# Nanobody interface with a Photobacterium DUF4426 protein

The target was a DUF4426 domain-containing protein from an unclassified Photobacterium.

Target sequence: MKQLLVALIVLCSMSFPVSAEQLKNIGELEVHYSTFPSTFLTPDVAKTYRIQRSRYSALINVTVLDTSAEGKPAVAALVKGTARNLIGNQKDLNFREIREGDAIYYIAELTHANEERFRFNIDVSRQSTNGNIQFEQTYFSE

Starting nanobody: DVQLQESGGGLVQAGGSLRLSCAASGSLDSFAAVGWWRQAPGKEREFVARIFLGVIITLADSVKGRFTISIDSAENTLALQMNRLKPEDTAVYYCFASLGKEYWGQGTQVTVSS

The predicted pose of the binder on its target:
């Protein structure tokens, strides 16, 4: 019992960080991505961006920077992807572009059950540069 | 309208540290973005750091590893911890917040002497 409780606490704390933003280089593009609960948004922010706040939904963020230009400015890109759970159900990710000053964010909403694991497959393209991001994330609704 | 007020600026020797704070008349958690910009004499205002959606942190390359941005929700303040300051960091530092509309503070002077 004690070892099981310690293992559960450690697994829970390790399984759902506001994850450190991950980075992948795709040609001249520096692509940053992260995921977090939709409940991190306040009601006002969620309303403004028409995002449903729910313990059963998460957000996926993708940001694309151009390393070939001074200052690595954010650039617009085509961001498309899917999330597939362990039983093979696939959801399309609908990324919306949000601009904040000179920053550009691509945000998708993902509904999930408690302890649902998804494998993500996200394509990023700009002009002649194309690449793919893959990662897994388990979501908790408790 | 939301009001933002910076504090914590001043004169510091190179290699030193300062902590800037920004107090807001409304909840900082109600903005999509909060952050810091700076303007040196004769230069355009430049980006320093931003928190988007409370979790997505971006720092300018020139300050990565030296500056840390955070929100203290209990105190309703946005902070910029500035370490290993250089003369090039000398500027007026502005707090900003936005939710479609942008709000700016009056600025606080940071001067780094050699």
């Amino acid at each position: 019992m004690k070892q099981l409780l310690v293992a559960l606490i450690v697994l829970c704390s390790m399984s759902f960080p506001v994850s450190a933003e991950q980075l992948k280089n795709i040609g001249e593009l520096e692509v940053h991505y992260s995921t977090f609960p939709s409940t991190f948004l306040t009601p006002d922010v969620a309303k403004t961006y028409r995002i449903q706040r729910s313990r059963y939904s998460a957000l996926i963020n993708v940001t694309v920077l151009d390393t070939s230009a001074e200052g690595k400015p954010a650039v617009a890109a085509l961001v498309k992807g899917t999330a597939r759970n362990l039983i093979g159900n696939q959801k399309d990710l609908n990324f919306r572009e949000i601009r904040e000053g000179d920053a550009i964010y691509y945000i998708a909403e993902l509904t999930h059950a408690n302890e649902e694991r998804f494998r993500f497959n996200i394509d990023v393209s700009r002009q002649s540069t194309n690449g793919n991001i893959q990662f897994e994330q388990t979501y908790f609704s408790e | 309208d939301v009001q933002l007020q910076e504090s914590g600026g001043g004169l510091v020797q190179a290699g030193g540290s300062l902590r800037l704070s920004c107090a807001a008349s409304g909840s900082l958690d109600s903005f999509a973005a909060v952050g810091w910009w700076r303007q040196a004499p004769g230069k355009e205002r430049e980006f320093v750091a931003r928190i988007f959606l409370g979790v997505i942190i971006t720092l300018a390359d020139s300050v990565k590893g030296r500056f840390t941005i955070s929100i203290d929700s209990a105190e309703n303040t946005l902070a910029l911890q500035m370490n290993r300051l250089k003369p090039e960091d000398t500027a007026v530092y502005y707090c900003f917040a936005s939710l479609g509309k942008e709000y700016w503070g009056q600025g606080t002077q940071v001067t780094v002497s050699s």

Every structure and binding effect described here was predicted by computation, not measured.

## The CDR2 and CDR1 loops

The first candidate carried I57T in CDR2 (numbered sequentially along the chain), and the modelled interface stayed about the same. Isoleucine and threonine both merely grazed the target's Glu21, so there was apparently little to gain or lose. The starting nanobody remained the running best.

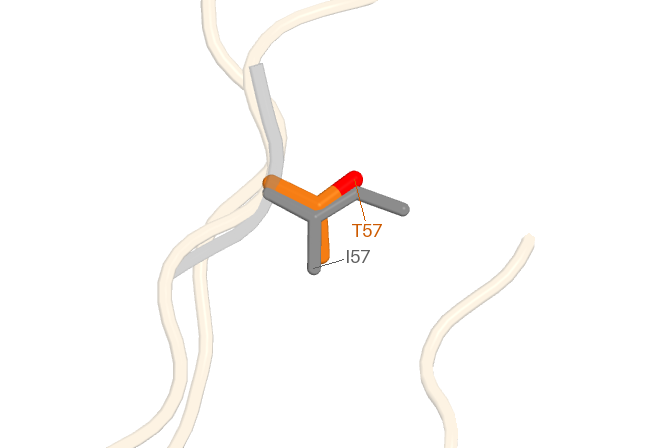
The I57T swap, with the old side chain gray and the new one orange; target residues, blue in the close-ups, are too distant to appear here. Each close-up shows one of several predicted models, with close polar atoms joined by dashes; the text counts only contacts that most of the models share.

With F52L+L53V+I56E, the modelled interface deteriorated severely. The binder's Phe52 had rested against the target's Ile98, Glu100 and Tyr105, Leu53 against target Leu41 and Tyr49, and Ile56 against target Phe36 and Asn61. The candidate could not be placed reliably, so its contacts were unknown. Shrinking two hydrophobic side chains and putting a charge at a third position plausibly undermined the packing, but no single swap could be blamed.

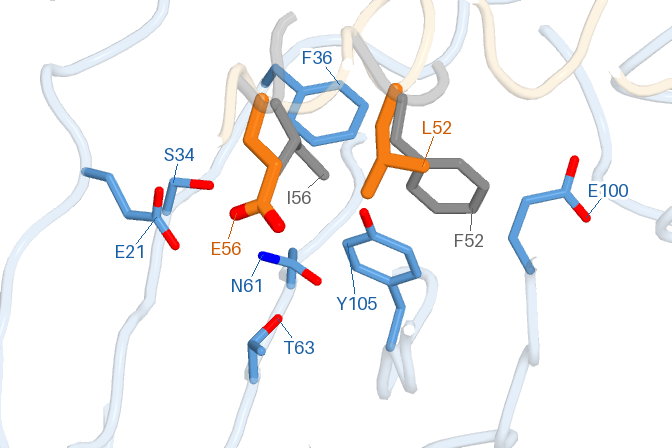
F52L and I56E, laid onto the earlier design's pose, near target residues including Phe36, Asn61, Glu100 and Tyr105.

S30P, in CDR1, left the modelled interface essentially unchanged. Serine had brushed the target's Thr42, Asp44 and Val45, and proline still brushed Asp44 and Val45. This peripheral position seemed to tolerate a more rigid backbone without benefiting, and the swap was not kept.

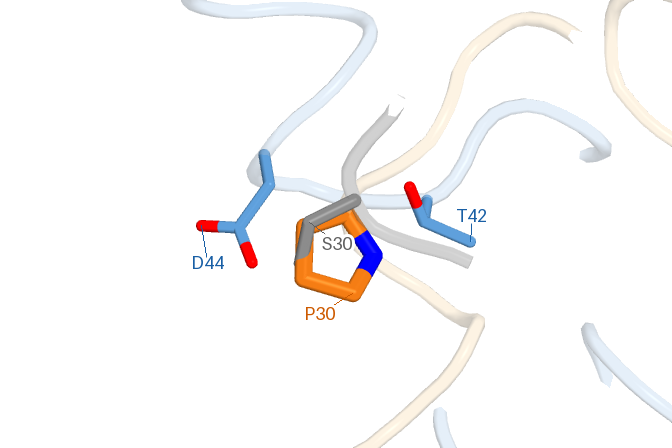
S30P beside the target's Thr42 and Asp44.

Next came D29T+F52Y+V55N, under which the modelled interface deteriorated sharply. Binder position 29 kept its backbone hydrogen bond to target Thr42, and Asn55 lay against target Phe36 and Phe40 as valine had. The binder's Tyr52 still met target Tyr105 but exchanged Ile98 and Glu100 for Tyr49. The altered ring contacts or a polar amide on an aromatic patch could each have been costly, though the candidate did not separate these effects.

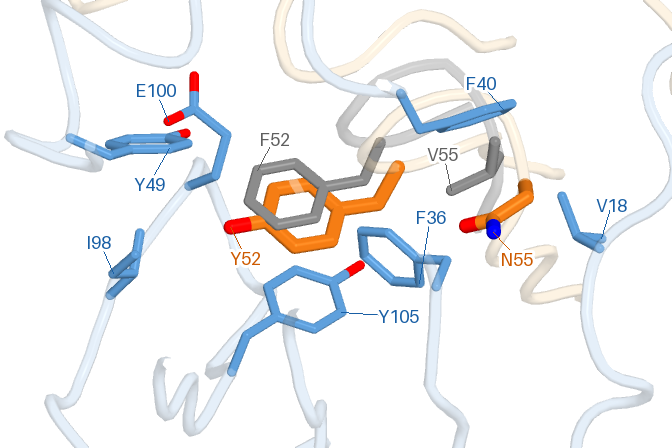
F52Y and V55N among the target's Phe36, Phe40, Tyr49, Ile98, Glu100 and Tyr105.

## CDR3 and the residues facing Tyr105

The CDR3 swap F96K improved the modelled interface. Neither side chain held a steady contact with the target in this comparison, so the contacts did not explain the gain. Lys96 entered the running best and was carried forward.

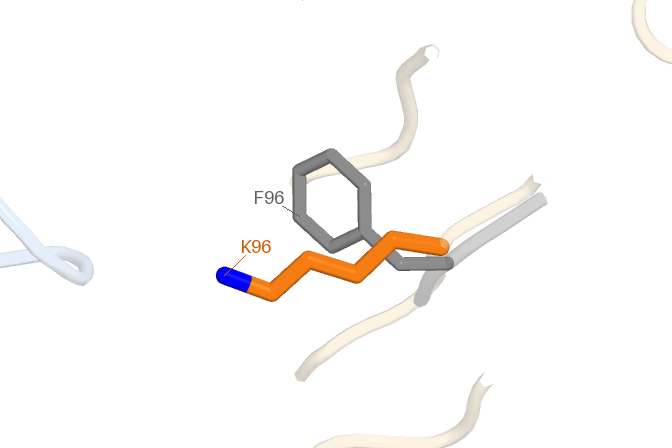
F96K, with no target residue near enough to be drawn.

On that background, I56T made the modelled interface deteriorate greatly. The binder's Ile56 had nestled against the target's Phe36, Asn61 and Tyr105. Threonine replaced that packing with a hydrogen bond to Asn61, while the binder's Leu53 lost contact with target Tyr49. The new bond apparently could not repay the loss of nonpolar surface against the aromatic rings.

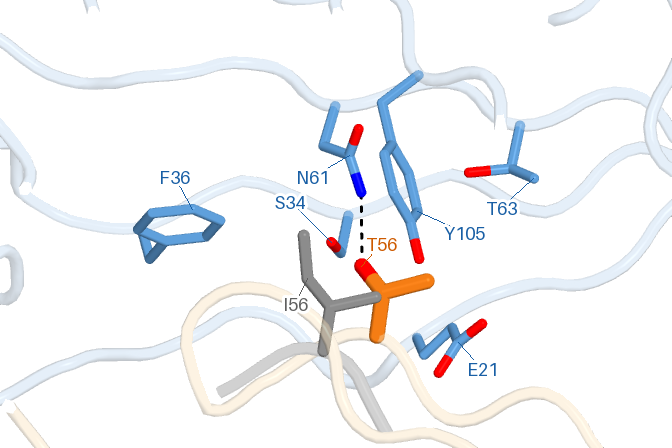
I56T facing target residues including Phe36, Asn61 and Tyr105.

When R50V was tried in CDR2, the modelled interface deteriorated. Arginine had hydrogen-bonded to the target's Tyr105, which the short, nonpolar valine scarcely reached. The cost could have come from losing the bond, the length or the positive charge.

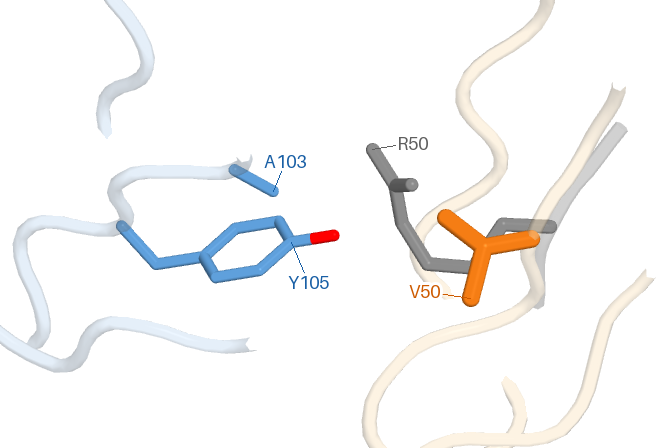
R50V next to the target's Ala103 and Tyr105.

## The Thr42 loop and the target's strands

D29N made no appreciable difference to the modelled interface and was not retained. The binder's hydrogen bond to target Thr42 ran through the backbone and survived the swap, suggesting that the aspartate's negative charge mattered little.

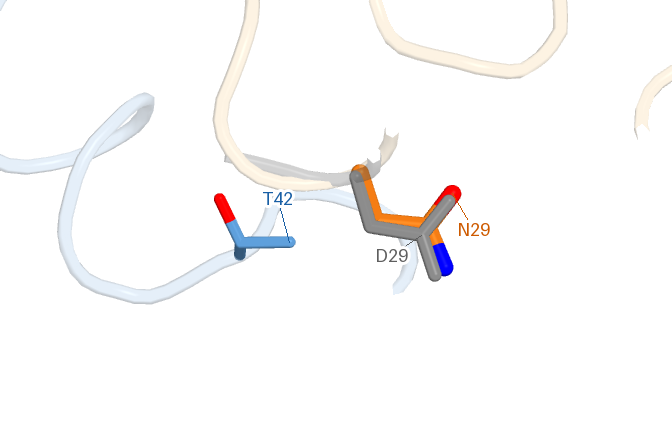
D29N alongside the target's Thr42.

The combination V55M+I56Q+S98N brought a large deterioration in the modelled interface. The binder's Met55 preserved valine's contacts with target Phe36 and Phe40, but Gln56 traded isoleucine's packing for hydrogen bonds to target Asn61 and Thr63. In CDR3, Ser98 had hydrogen-bonded to target Glu100, whereas asparagine only skimmed Glu100 and Gly101. Elsewhere, the binder's Ala33 came away from Glu100, and its Arg50 gave up the bond to target Tyr105 and leaned on target Ala103. Polarity at position 56 was again a suspect, although these swaps were not tested separately.

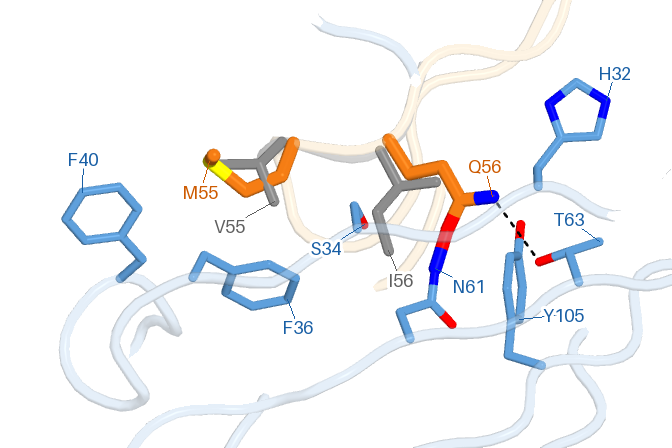
I56Q and V55M with the target's Phe36, Phe40, Asn61, Thr63 and Tyr105.

After I57L, the modelled interface held about level. Leucine made the same glancing contact with target Glu21 as isoleucine, and added packing between the binder's Asp29 and target Thr42 brought no evident benefit. The running best kept Ile57.

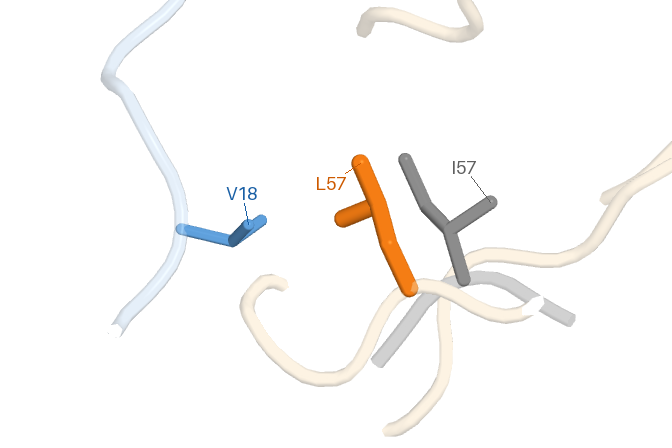
I57L near the target's Val18.

One position earlier, I56N caused the modelled interface to deteriorate steeply. Asparagine lost the packing against target Phe36, Asn61 and Tyr105, making only faint contact with Ser34 and Asn61. The binder's Ala33 and Leu53 also parted from target Glu100 and Tyr49, respectively, although its Gly100 gained a backbone hydrogen bond to target Glu100. As with threonine, a small polar residue here seemed to loosen the fit well beyond its own site.

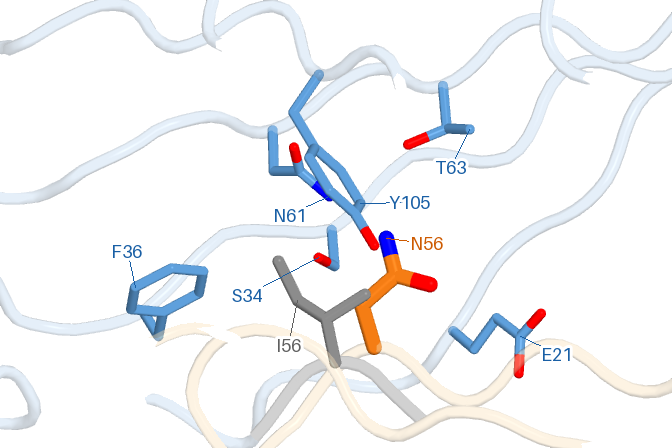
I56N amid target residues including Ser34, Phe36, Asn61 and Tyr105.

In the R50N candidate, the modelled interface deteriorated. Asparagine hydrogen-bonded to the target's Tyr105 just as arginine had, so that bond did not account for the difference. Taken with the valine result, this pointed to arginine's reach or charge, perhaps because the target's acidic Glu100 and Asp102 lay nearby. Arg50 had formed a salt bridge with Asp102 in the starting complex.

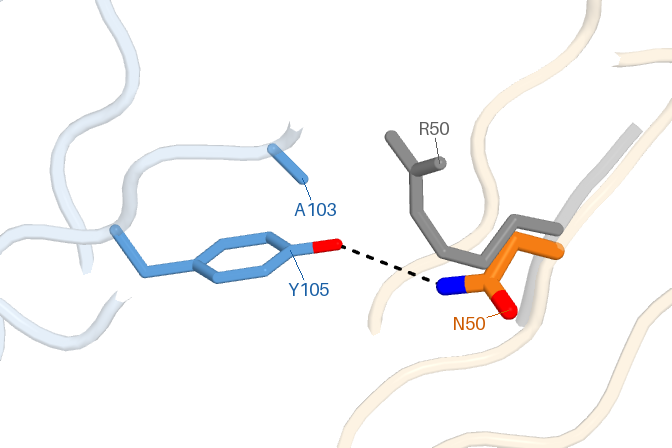
R50N with the target's Ala103 and Tyr105.

## The surface around Phe36 and Tyr49

With I56L, the modelled interface improved. Leucine lay against the same target residues as isoleucine: Phe36, Asn61 and Tyr105. The contacts alone therefore gave no reason for the gain, but moving the branch farther from the backbone may have let an equally hydrophobic side chain sit more comfortably. The running best now carried F96K+I56L.

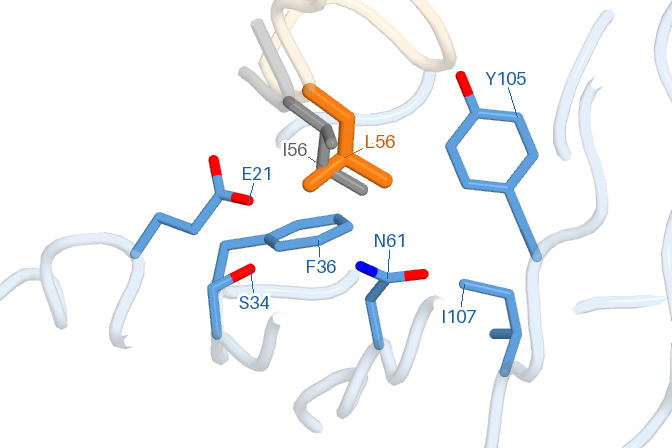
I56L against target residues including Phe36, Asn61, Tyr105 and Ile107.

L53Y followed, and the modelled interface deteriorated markedly. Leucine had touched the target's Leu41 and Tyr49, and tyrosine extended that footprint to Phe36, Val45 and Ile107. However, the binder's Phe52 lost contact with target Ile98, and a salt bridge from its Lys96 to target Glu100, present in the running best by then, disappeared. The tyrosine may have pushed its hydroxyl into nonpolar surroundings and shifted the binder. The wider footprint did not translate into stronger predicted binding.

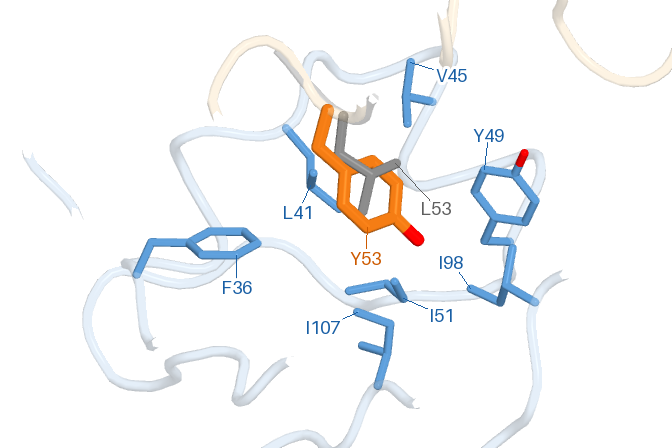
L53Y surrounded by the target's Phe36, Leu41, Val45, Tyr49, Ile51, Ile98 and Ile107.

D29Q+L53F+G54N improved the modelled interface and became the running best. The binder's Phe53 kept leucine's contacts with target Leu41 and Tyr49 and also reached Phe36, Val45, Ile51, Leu59, Ile98 and Ile107, a hydrophobic pocket between helix and strands. Where the binder's Gly54 had made no lasting contact, asparagine hydrogen-bonded to the backbone of target Phe40. Binder Gln29 retained the backbone bond to target Thr42 without the aspartate's packing, and binder Arg50 lost its bond to target Tyr105. A ring without a hydroxyl plausibly suited the pocket better than tyrosine had, but the gain could be credited only to the swaps together.

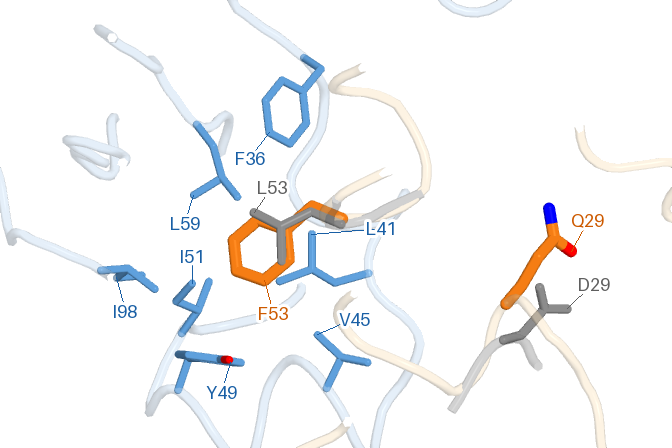
L53F and D29Q, shown with the target's Phe36, Leu41, Val45, Tyr49, Ile51, Leu59 and Ile98.

## The whole interface

The best design overall carried D29Q+L53F+G54N+I56L+F96K. Its modelled interface was greatly improved over that of the starting nanobody and was predicted with confidence.

Final nanobody: DVQLQESGGGLVQAGGSLRLSCAASGSLQSFAAVGWWRQAPGKEREFVARIFFNVLITLADSVKGRFTISIDSAENTLALQMNRLKPEDTAVYYCKASLGKEYWGQGTQVTVSS

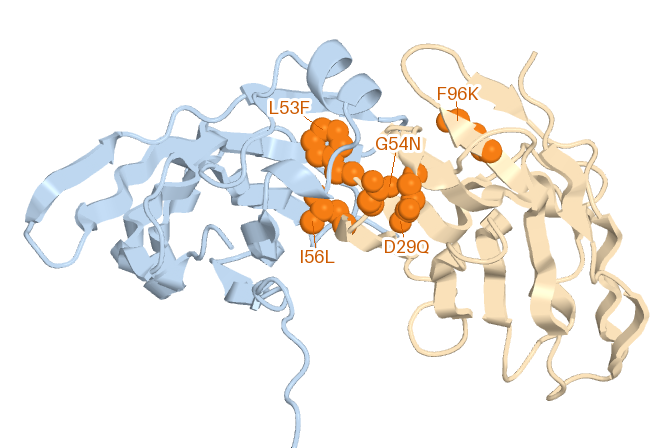
The final complex, with the target pale blue, the binder pale orange and the side chains that differ from the start as orange spheres.

The predictions favored a largely hydrophobic CDR2 at the center of the interface. The binder's Phe52 lay against target Glu100 and Tyr105, Phe53 in the pocket around target Leu41 and Tyr49, and Val55 over target Phe36 and Phe40, with Asn54 bonding to the target backbone alongside. Support for these residues came from contacts and combined swaps. The evidence was most direct at binder position 56, which called for an aliphatic side chain, with leucine preferred to isoleucine.

Around the target's Glu100, the predictions favored long, positively charged side chains: in the final binder, Arg50 packed against it and Lys96 formed a salt bridge, supported by a hydrogen bond from Ser98 and packing from Ala33. The binder's Ala32 and Leu99 met the helix around target Tyr49 but were never varied. Binder position 29 kept its backbone bond with every side chain tried, and positions 30 and 57 were indifferent to the swaps tested.

The predictions argued against polar residues at binder position 56, tyrosine at 53, and short, neutral replacements for Arg50. Above all, they favored preserving nonpolar packing against the target's Phe36 and Tyr105 over exchanging it for hydrogen bonds.